Q: What is the target, and what kind of site does it offer?

A: It is a cyanobacterial protein, or one domain of it, from the polyketide cyclase/dehydrase and lipid transport family. The site spans several strands and a loop, with hydrophobic side chains flanked by charged ones. The structures and binding effects discussed here are computed, not measured.

Q: The target sequence is: MERDYIATSTAPAEILWQIVNNLADMDLWHPLITRTNAPRGQRATPGLIYRAFNRYLLLSTKVFVERVLPGELISVRVFSLPGLQERATYRIVSTLCGTCVLYSVTLSGWLSPLVWPFLRPHLNRVASALVQAAEHAVRHPDQKQARADIF

The starting design, a 71-residue minibinder, is: MRLRRVLDARGYELVKIIRIRRSEGLLVIDLLVRTKDGNYVLVAALIKYDEKSGKIKKIFLVPSPAPDLNQ

Predicted starting complex, target first:
């Protein structure tokens, strides 16, 4: 089972990348995630494992960073239940029309027909939420100016 | 061709392919098109394809005039 979502932004691709690559703060913008234990300051790197709580499945999930193309792509595997395998891919593409976010989700395994109806209705907000976070950051570049603060 | 069909559905006449870029499983094409009103606009086609078979999986046309969803 697979869905692809696209959103466009006036924000530079670099800003979109910084936000999606900041795994520790993903719960601040990502509509499906309420919590994460990703280490602060940790960039997405292949092989990284962390946990995230899914808002709509009400489940803690193990997230494995499968592939990273710096500035362009992050692909993760998400493990919630036996018999489910999820892949989520965030891709940032510069075009002459602006920057595009392509968000792709696949769900497979013998439980996927039961889980997909609860997950699918919420996937459409992920790409637009990333764009909104990036455009907000462009308008308020010093919002996190905490004087060489760590966070 | 499938890209021509997508453009035709939007009422776009292809004027020029400006550039083509390829990334893993994604083809990005910047296009100059003419609208039904005679205006010239830039659009981009994002073509998702299967790297093994070369089969086209999906075509996105941006800017998207019909969002899949509102926020």
């Amino acid at each position: 089972m697979e869905r692809d979502y696209i959103a466009t932004s006036t924000a530079p691709a670099e800003i979109l990348w910084q936000i999606v690559n900041n795994l520790a703060d993903m719960d601040l913008w990502h509509p499906l995630i309420t919590r994460t234990n990703a280490p602060r300051g940790q960039r997405a790197t292949p092989g990284l494992i962390y946990r995230a709580f899914n808002r709509y499945l009400l489940l803690s999930t193990k997230v494995f960073v499968e592939r990273v193309l710096p500035g362009e792509l992050i692909s993760v595997r998400v493990f919630s239940l036996p018999g489910l395998q999820e892949r989520a891919t965030y891709r940032i593409v510069s075009t002459l029309c602006g920057t595009c976010v392509l968000y792709s989700v696949t769900l497979s395994g013998w439980l996927s027909p039961l889980v997909w109806p609860f997950l699918r209705p919420h996937l459409n907000r992920v790409a637009s939420a990333l764009v909104q976070a990036a455009e907000h950051a462009v308008r308020h570049p010093d919002q996190k100016q905490a004087r060489a603060d760590i966070f | 061709m499938r890209l021509r069909r997508v453009l035709d559905a939007r009422g776009y006449e292809l004027v020029k392919i400006i550039r083509i870029r390829r990334s893993e499983g994604l083809l990005v094409i910047d296009l100059l098109v003419r609208t039904k009103d005679g205006n010239y606009v830039l659009v981009a086609a994002l073509i998702k394809y299967d790297e093994k078979s070369g089969k086209i999986k999906k075509i996105f046309l941006v800017p998207s005039p019909a969002p899949d969803l509102n926020q």

How do they meet?

A: The binder's I18, R19 and D30 gather around target loop residue L96, while L46, F60 and V62 cover a patch including target I6, C100 and L102. Binder E24 forms a salt bridge with target R67, and binder K48 with target E2 and D4.

Q: Each candidate makes swaps in the template, the best binder so far. With D30N+D68P, would the binder hold on more firmly?

A: No, about as firmly, by prediction. N30 keeps the aspartate's hydrogen bond to the backbone of target L96, suggesting the charge is dispensable. P68, in a binder loop, makes no steady contact.

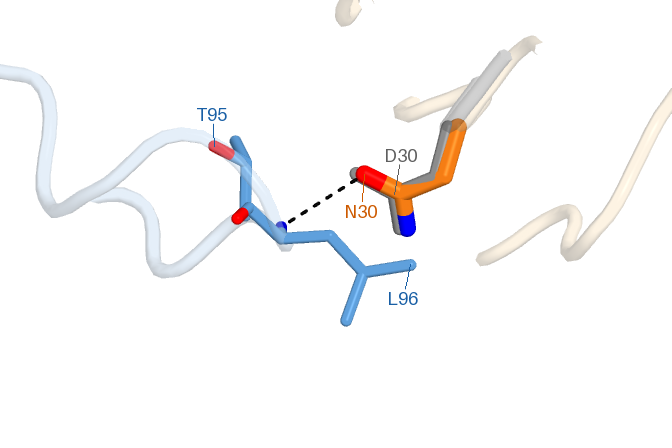
D30N beside target T95 and L96, with the old side chain gray, the new one orange and target residues blue. Each close-up shows one of several predicted models, with close polar atoms joined by dashes; the text goes by what most predictions agree on, which may be fewer bonds.

Q: What is expected of R19A+V28I+L42V+D68K?

A: Binding is likely comparable. A19 gives up the arginine's contact with target L96, but V42 now rests against that leucine. I28 meets target V93 as valine does, and K68 finds no partner.

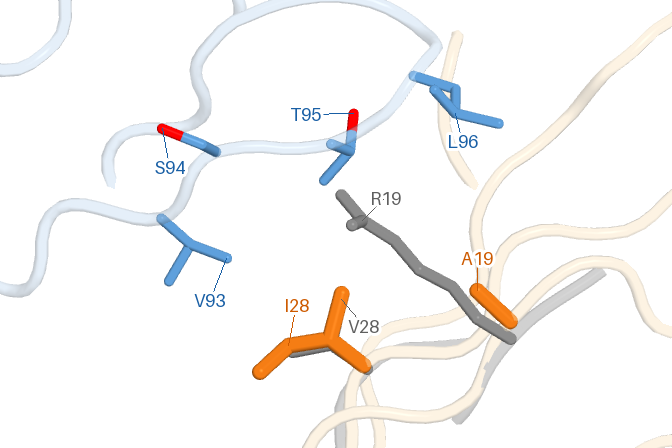
V28I and R19A near target V93 and L96.

Q: Is I18L+L26V+F60I+V62L worth keeping?

A: No, predicted binding declines sharply. L18 and V26 retain their contacts, but I60 touches only target I6, where phenylalanine also reaches D4 and L102. L62 trades target I6 for T95. Poorer coverage of the hydrophobic patch is a plausible cause, though no swap is isolated.

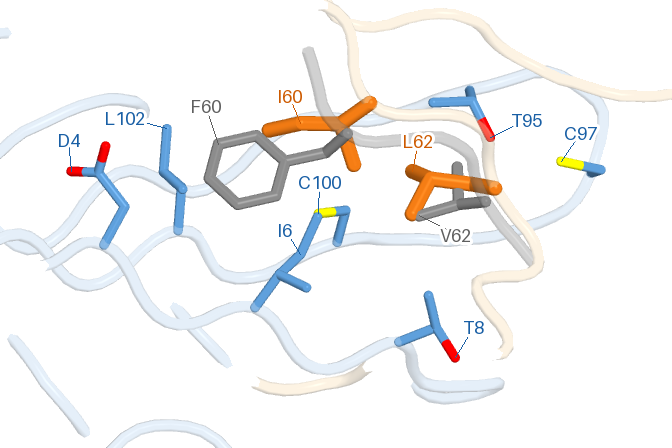
V62L and F60I among target D4, I6, T8, C100 and L102.

Q: Tighter or looser after I18V+R21L+D30F+Q71M?

A: Much looser in the prediction, with no reliable bound arrangement to inspect. In the template, binder R21 and D30 hydrogen-bond to the target backbone at S94 and L96. Leucine and phenylalanine side chains cannot do that, which may contribute.

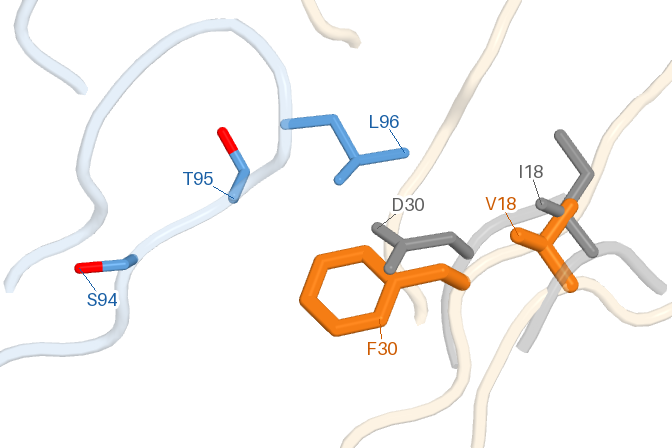
D30F and I18V near target S94, T95 and L96.

Q: Would L26Q+L46V give a firmer hold?

A: No, a far weaker one is predicted, and the binder's placement is again uncertain. The template's L26 lies against target R91, and its L46 against target C100. Making one polar and shortening the other may erode the central packing.

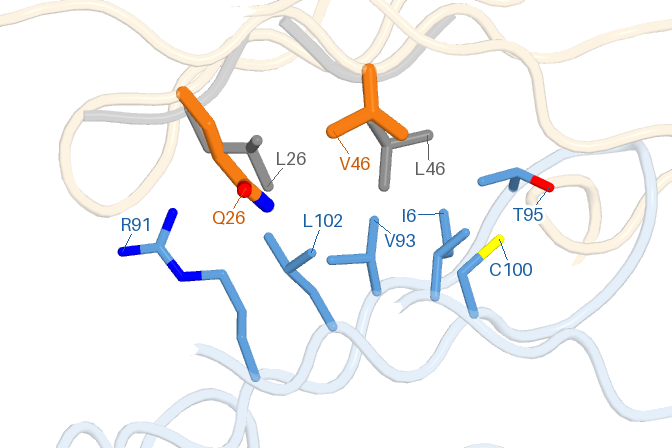
L46V and L26Q laid onto the template's pose, near target R91, C100 and L102.

Q: What is the outlook for D30L+L42W+V62P+L69Q?

A: Binding is likely to be badly impaired. L30 still touches target L96 but loses the hydrogen bond, and binder I18 loses contact with that leucine. P62 drops target T8, and proline may distort the binder's strand. W42 only grazes target C97, while Q69 makes no steady contact.

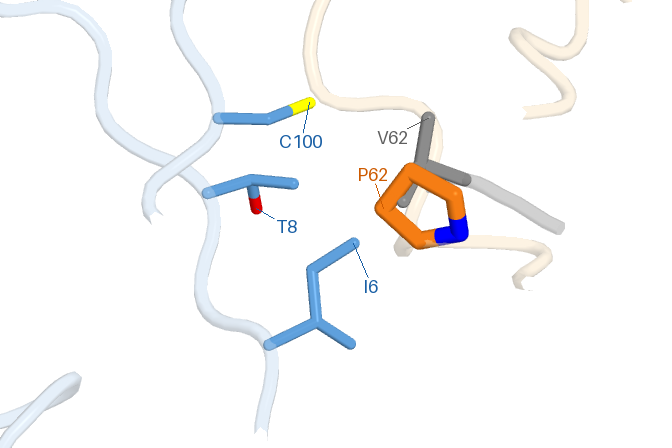
V62P facing target I6, T8 and C100.

Q: Would D30W+F60Y be worth adopting?

A: No, computed binding falls steeply. W30 lies against target T95 and L96 without the backbone hydrogen bond. Y60 gains a hydrogen bond to target D4 but leaves L102, and binder L46 comes off target C100. New contacts elsewhere apparently cannot compensate.

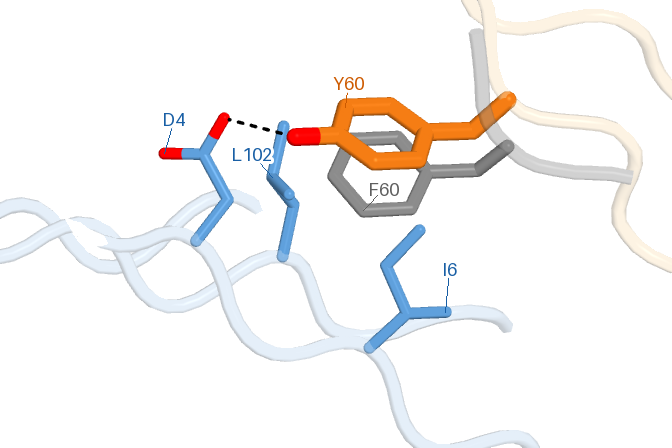
F60Y beside target D4, I6 and L102.

Q: Does E24M+L69F tighten or loosen binding?

A: Neither, really, as modelled. M24 replaces the salt bridge to target R67 with packing, and keeps both its contact with target L69 and its backbone hydrogen bond to target R91. That bridge therefore looks replaceable. The binder's F69 has no lasting partner.

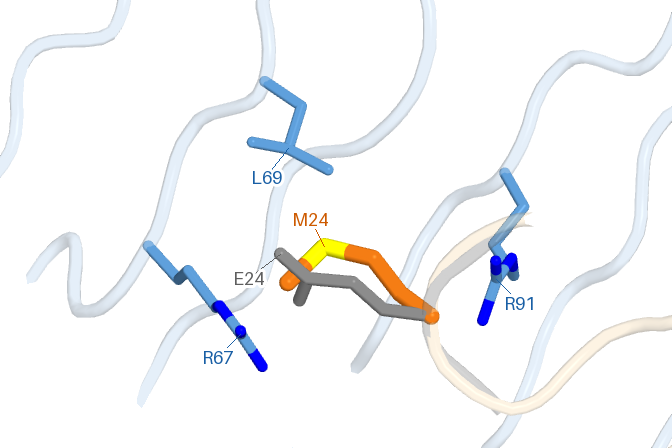
E24M with target R67, L69 and R91.

Q: Would the binder grip more firmly with D30S+V43Y?

A: No, less firmly, according to the prediction. S30 touches target L96 without the hydrogen bond, perhaps because serine is too short. Y43, like the valine, only brushes target C97.

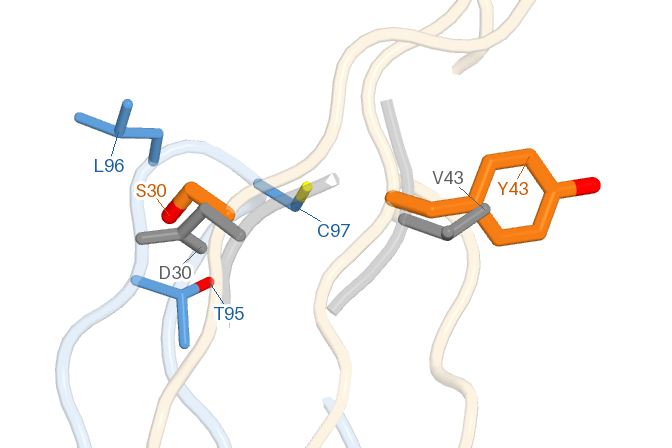
D30S and V43Y near target T95, L96 and C97.

Q: How is R21F+L26Q expected to compare?

A: Binding is likely impaired. F21 loses the hydrogen bond to the backbone of target S94 and gains nothing. Q26 touches target R91 and L102, though a polar amide may suit that spot poorly. This candidate has a defined pose, hinting that L46V contributes to the larger drop with L26Q+L46V.

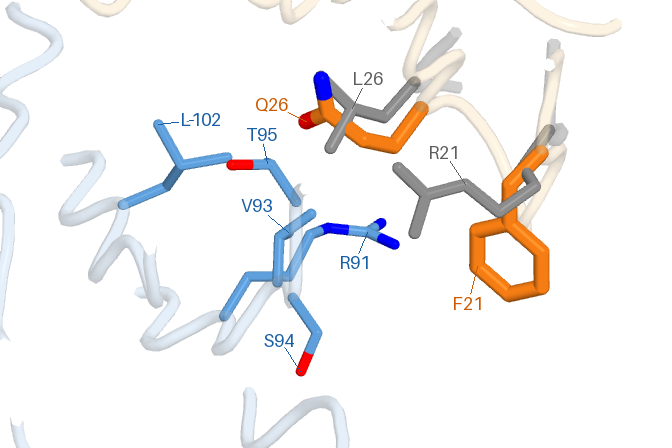
L26Q and R21F near target R91, S94 and L102.

Q: Is L26F+K48N one to keep?

A: No, predicted binding drops a long way. F26 adds contact with target L102, but N48 loses the salt bridges to target E2 and D4 and the hydrogen bond to S104. A short, neutral side chain seems a poor match for this acidic corner.

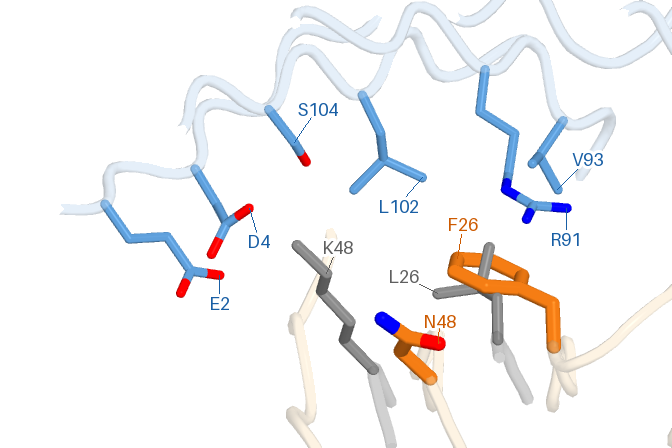
L26F and K48N with target E2, D4, R91, L102 and S104.

Q: Tighter or looser with R21Y+L26F?

A: Looser, as computed. Y21 keeps the bond to target S94 and adds packing on V93, while F26 again reaches target L102. Binder E24 slips off target L69, but the contacts do not clearly explain the decline. The drop is milder than with L26F+K48N, which casts further suspicion on K48N.

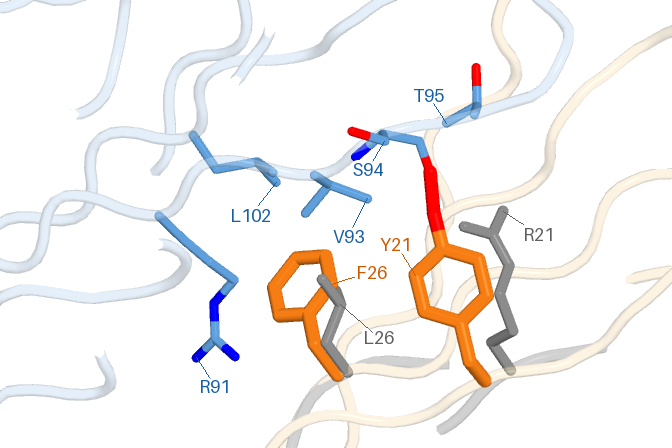
L26F and R21Y near target R91, V93, S94 and L102.

Q: Would S23R+V28T+F60W+D68P make the hold firmer?

A: Yes, it is predicted to be firmer, and this candidate becomes the template. R23 turns a hydrogen bond with target E72 into a salt bridge. W60 spreads a larger ring over the same target D4, I6 and L102. T28 still meets target V93, and P68 has no steady contact. The charge pair and the larger ring are plausible contributors, but their effects cannot be separated.

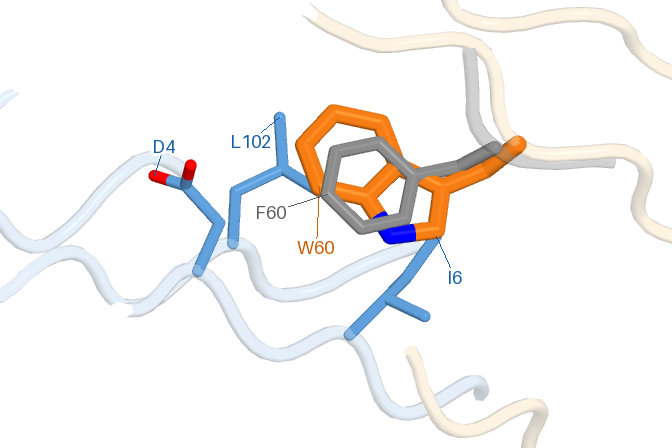
F60W against target D4, I6 and L102.

Q: What is expected of R4E+D30N on this template?

A: Likely comparable binding. Position 4, in the binder's helix, has no steady target contact with either charge. N30 again preserves the hydrogen bond to target L96.

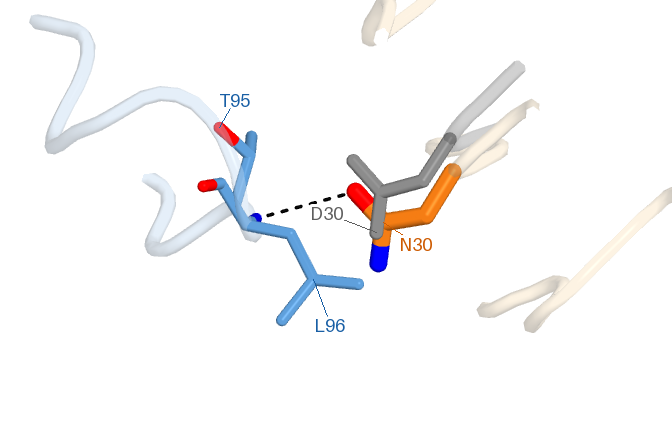
D30N next to target T95 and L96.

Q: Would S64K+P65N be worth carrying forward?

A: Yes, predicted binding improves, so both swaps join the template. K64 keeps the serine's contact with target C97 and adds a hydrogen bond to the backbone of L96. N65 makes no steady contact, yet binder P68 now settles on target I6 and T8. Removing the proline at 65 may let the binder's loop rearrange, so either swap could matter.

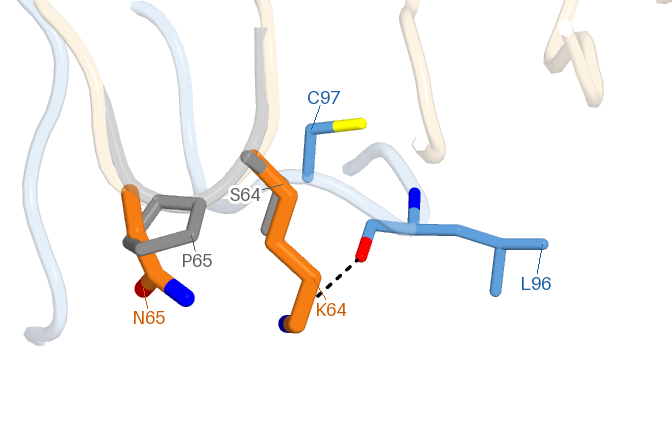
S64K and P65N near target L96 and C97.

Q: Is binding tighter or looser after T35K+A66G?

A: Neither, by prediction. Binder position 35 stays off the target, and glycine at 66 skims target T8 just as alanine does.

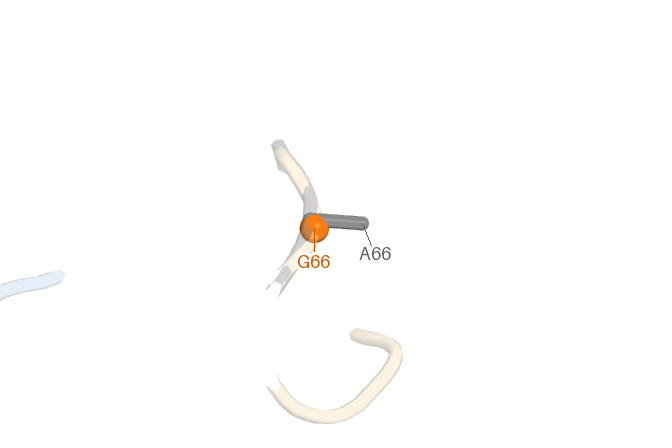
A66G, with no target residue close enough to be drawn.

Q: Would D30N+S53T+W60F+K64E hold the target more firmly?

A: No, the modelled hold is weaker. E64 loses the lysine's contacts with target L96 and C97. F60 keeps the tryptophan's partners, but binder L26 and L46 both leave target L102. N30 retains its bond and T53 makes no contact, so positions 60 and 64 are the likelier causes.

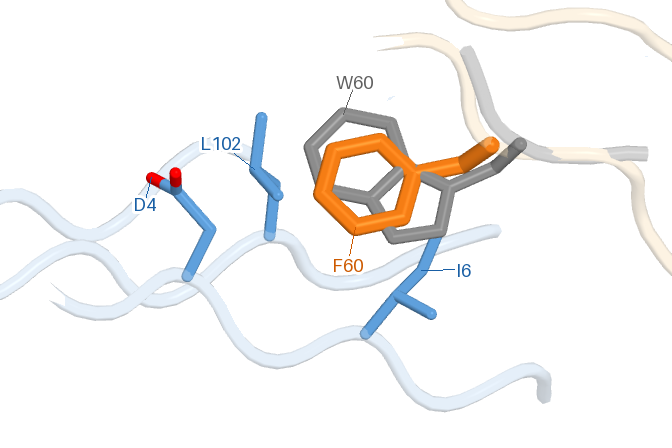
W60F beside target D4, I6 and L102.

Q: Which design comes out best overall?

A: The one carrying S23R+V28T+F60W+D68P and S64K+P65N. It is predicted to bind better than the start, with a confidently modelled interface.

Its sequence is: MRLRRVLDARGYELVKIIRIRRREGLLTIDLLVRTKDGNYVLVAALIKYDEKSGKIKKIWLVPKNAPPLNQ

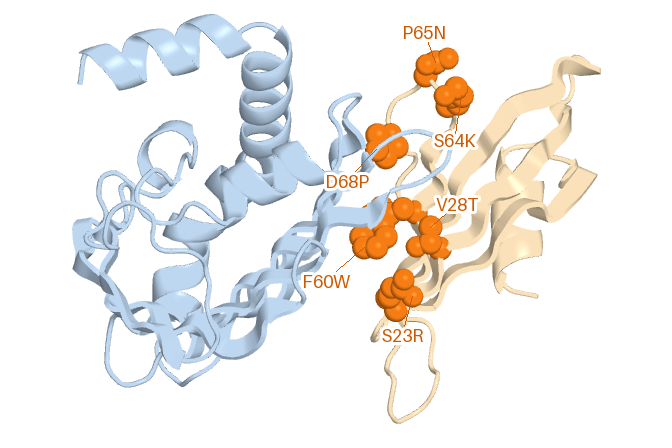
The whole final complex, with the target pale blue, the binder pale orange and side chains that differ from the start as orange spheres.

Q: What does this target want from a binder?

A: The predictions favor a large aromatic at binder position 60, with tryptophan in the best design, and L26, L46 and V62 alongside it over the target's hydrophobic patch. They favor positive side chains facing the target's acidic residues: K48 toward E2 and D4, and R23 toward E72. The backbone of target L96 is best met by hydrogen bonds from aspartate or asparagine at binder 30 and lysine at 64. Binder positions 19, 24 and 28 appear more tolerant.

The predictions disfavor candidates that lose the hydrogen bond at 30, remove the charge at 48, shrink 46 or 60, or replace R21, L26 or V62. Those swaps all come in combinations, so each warning is an inference.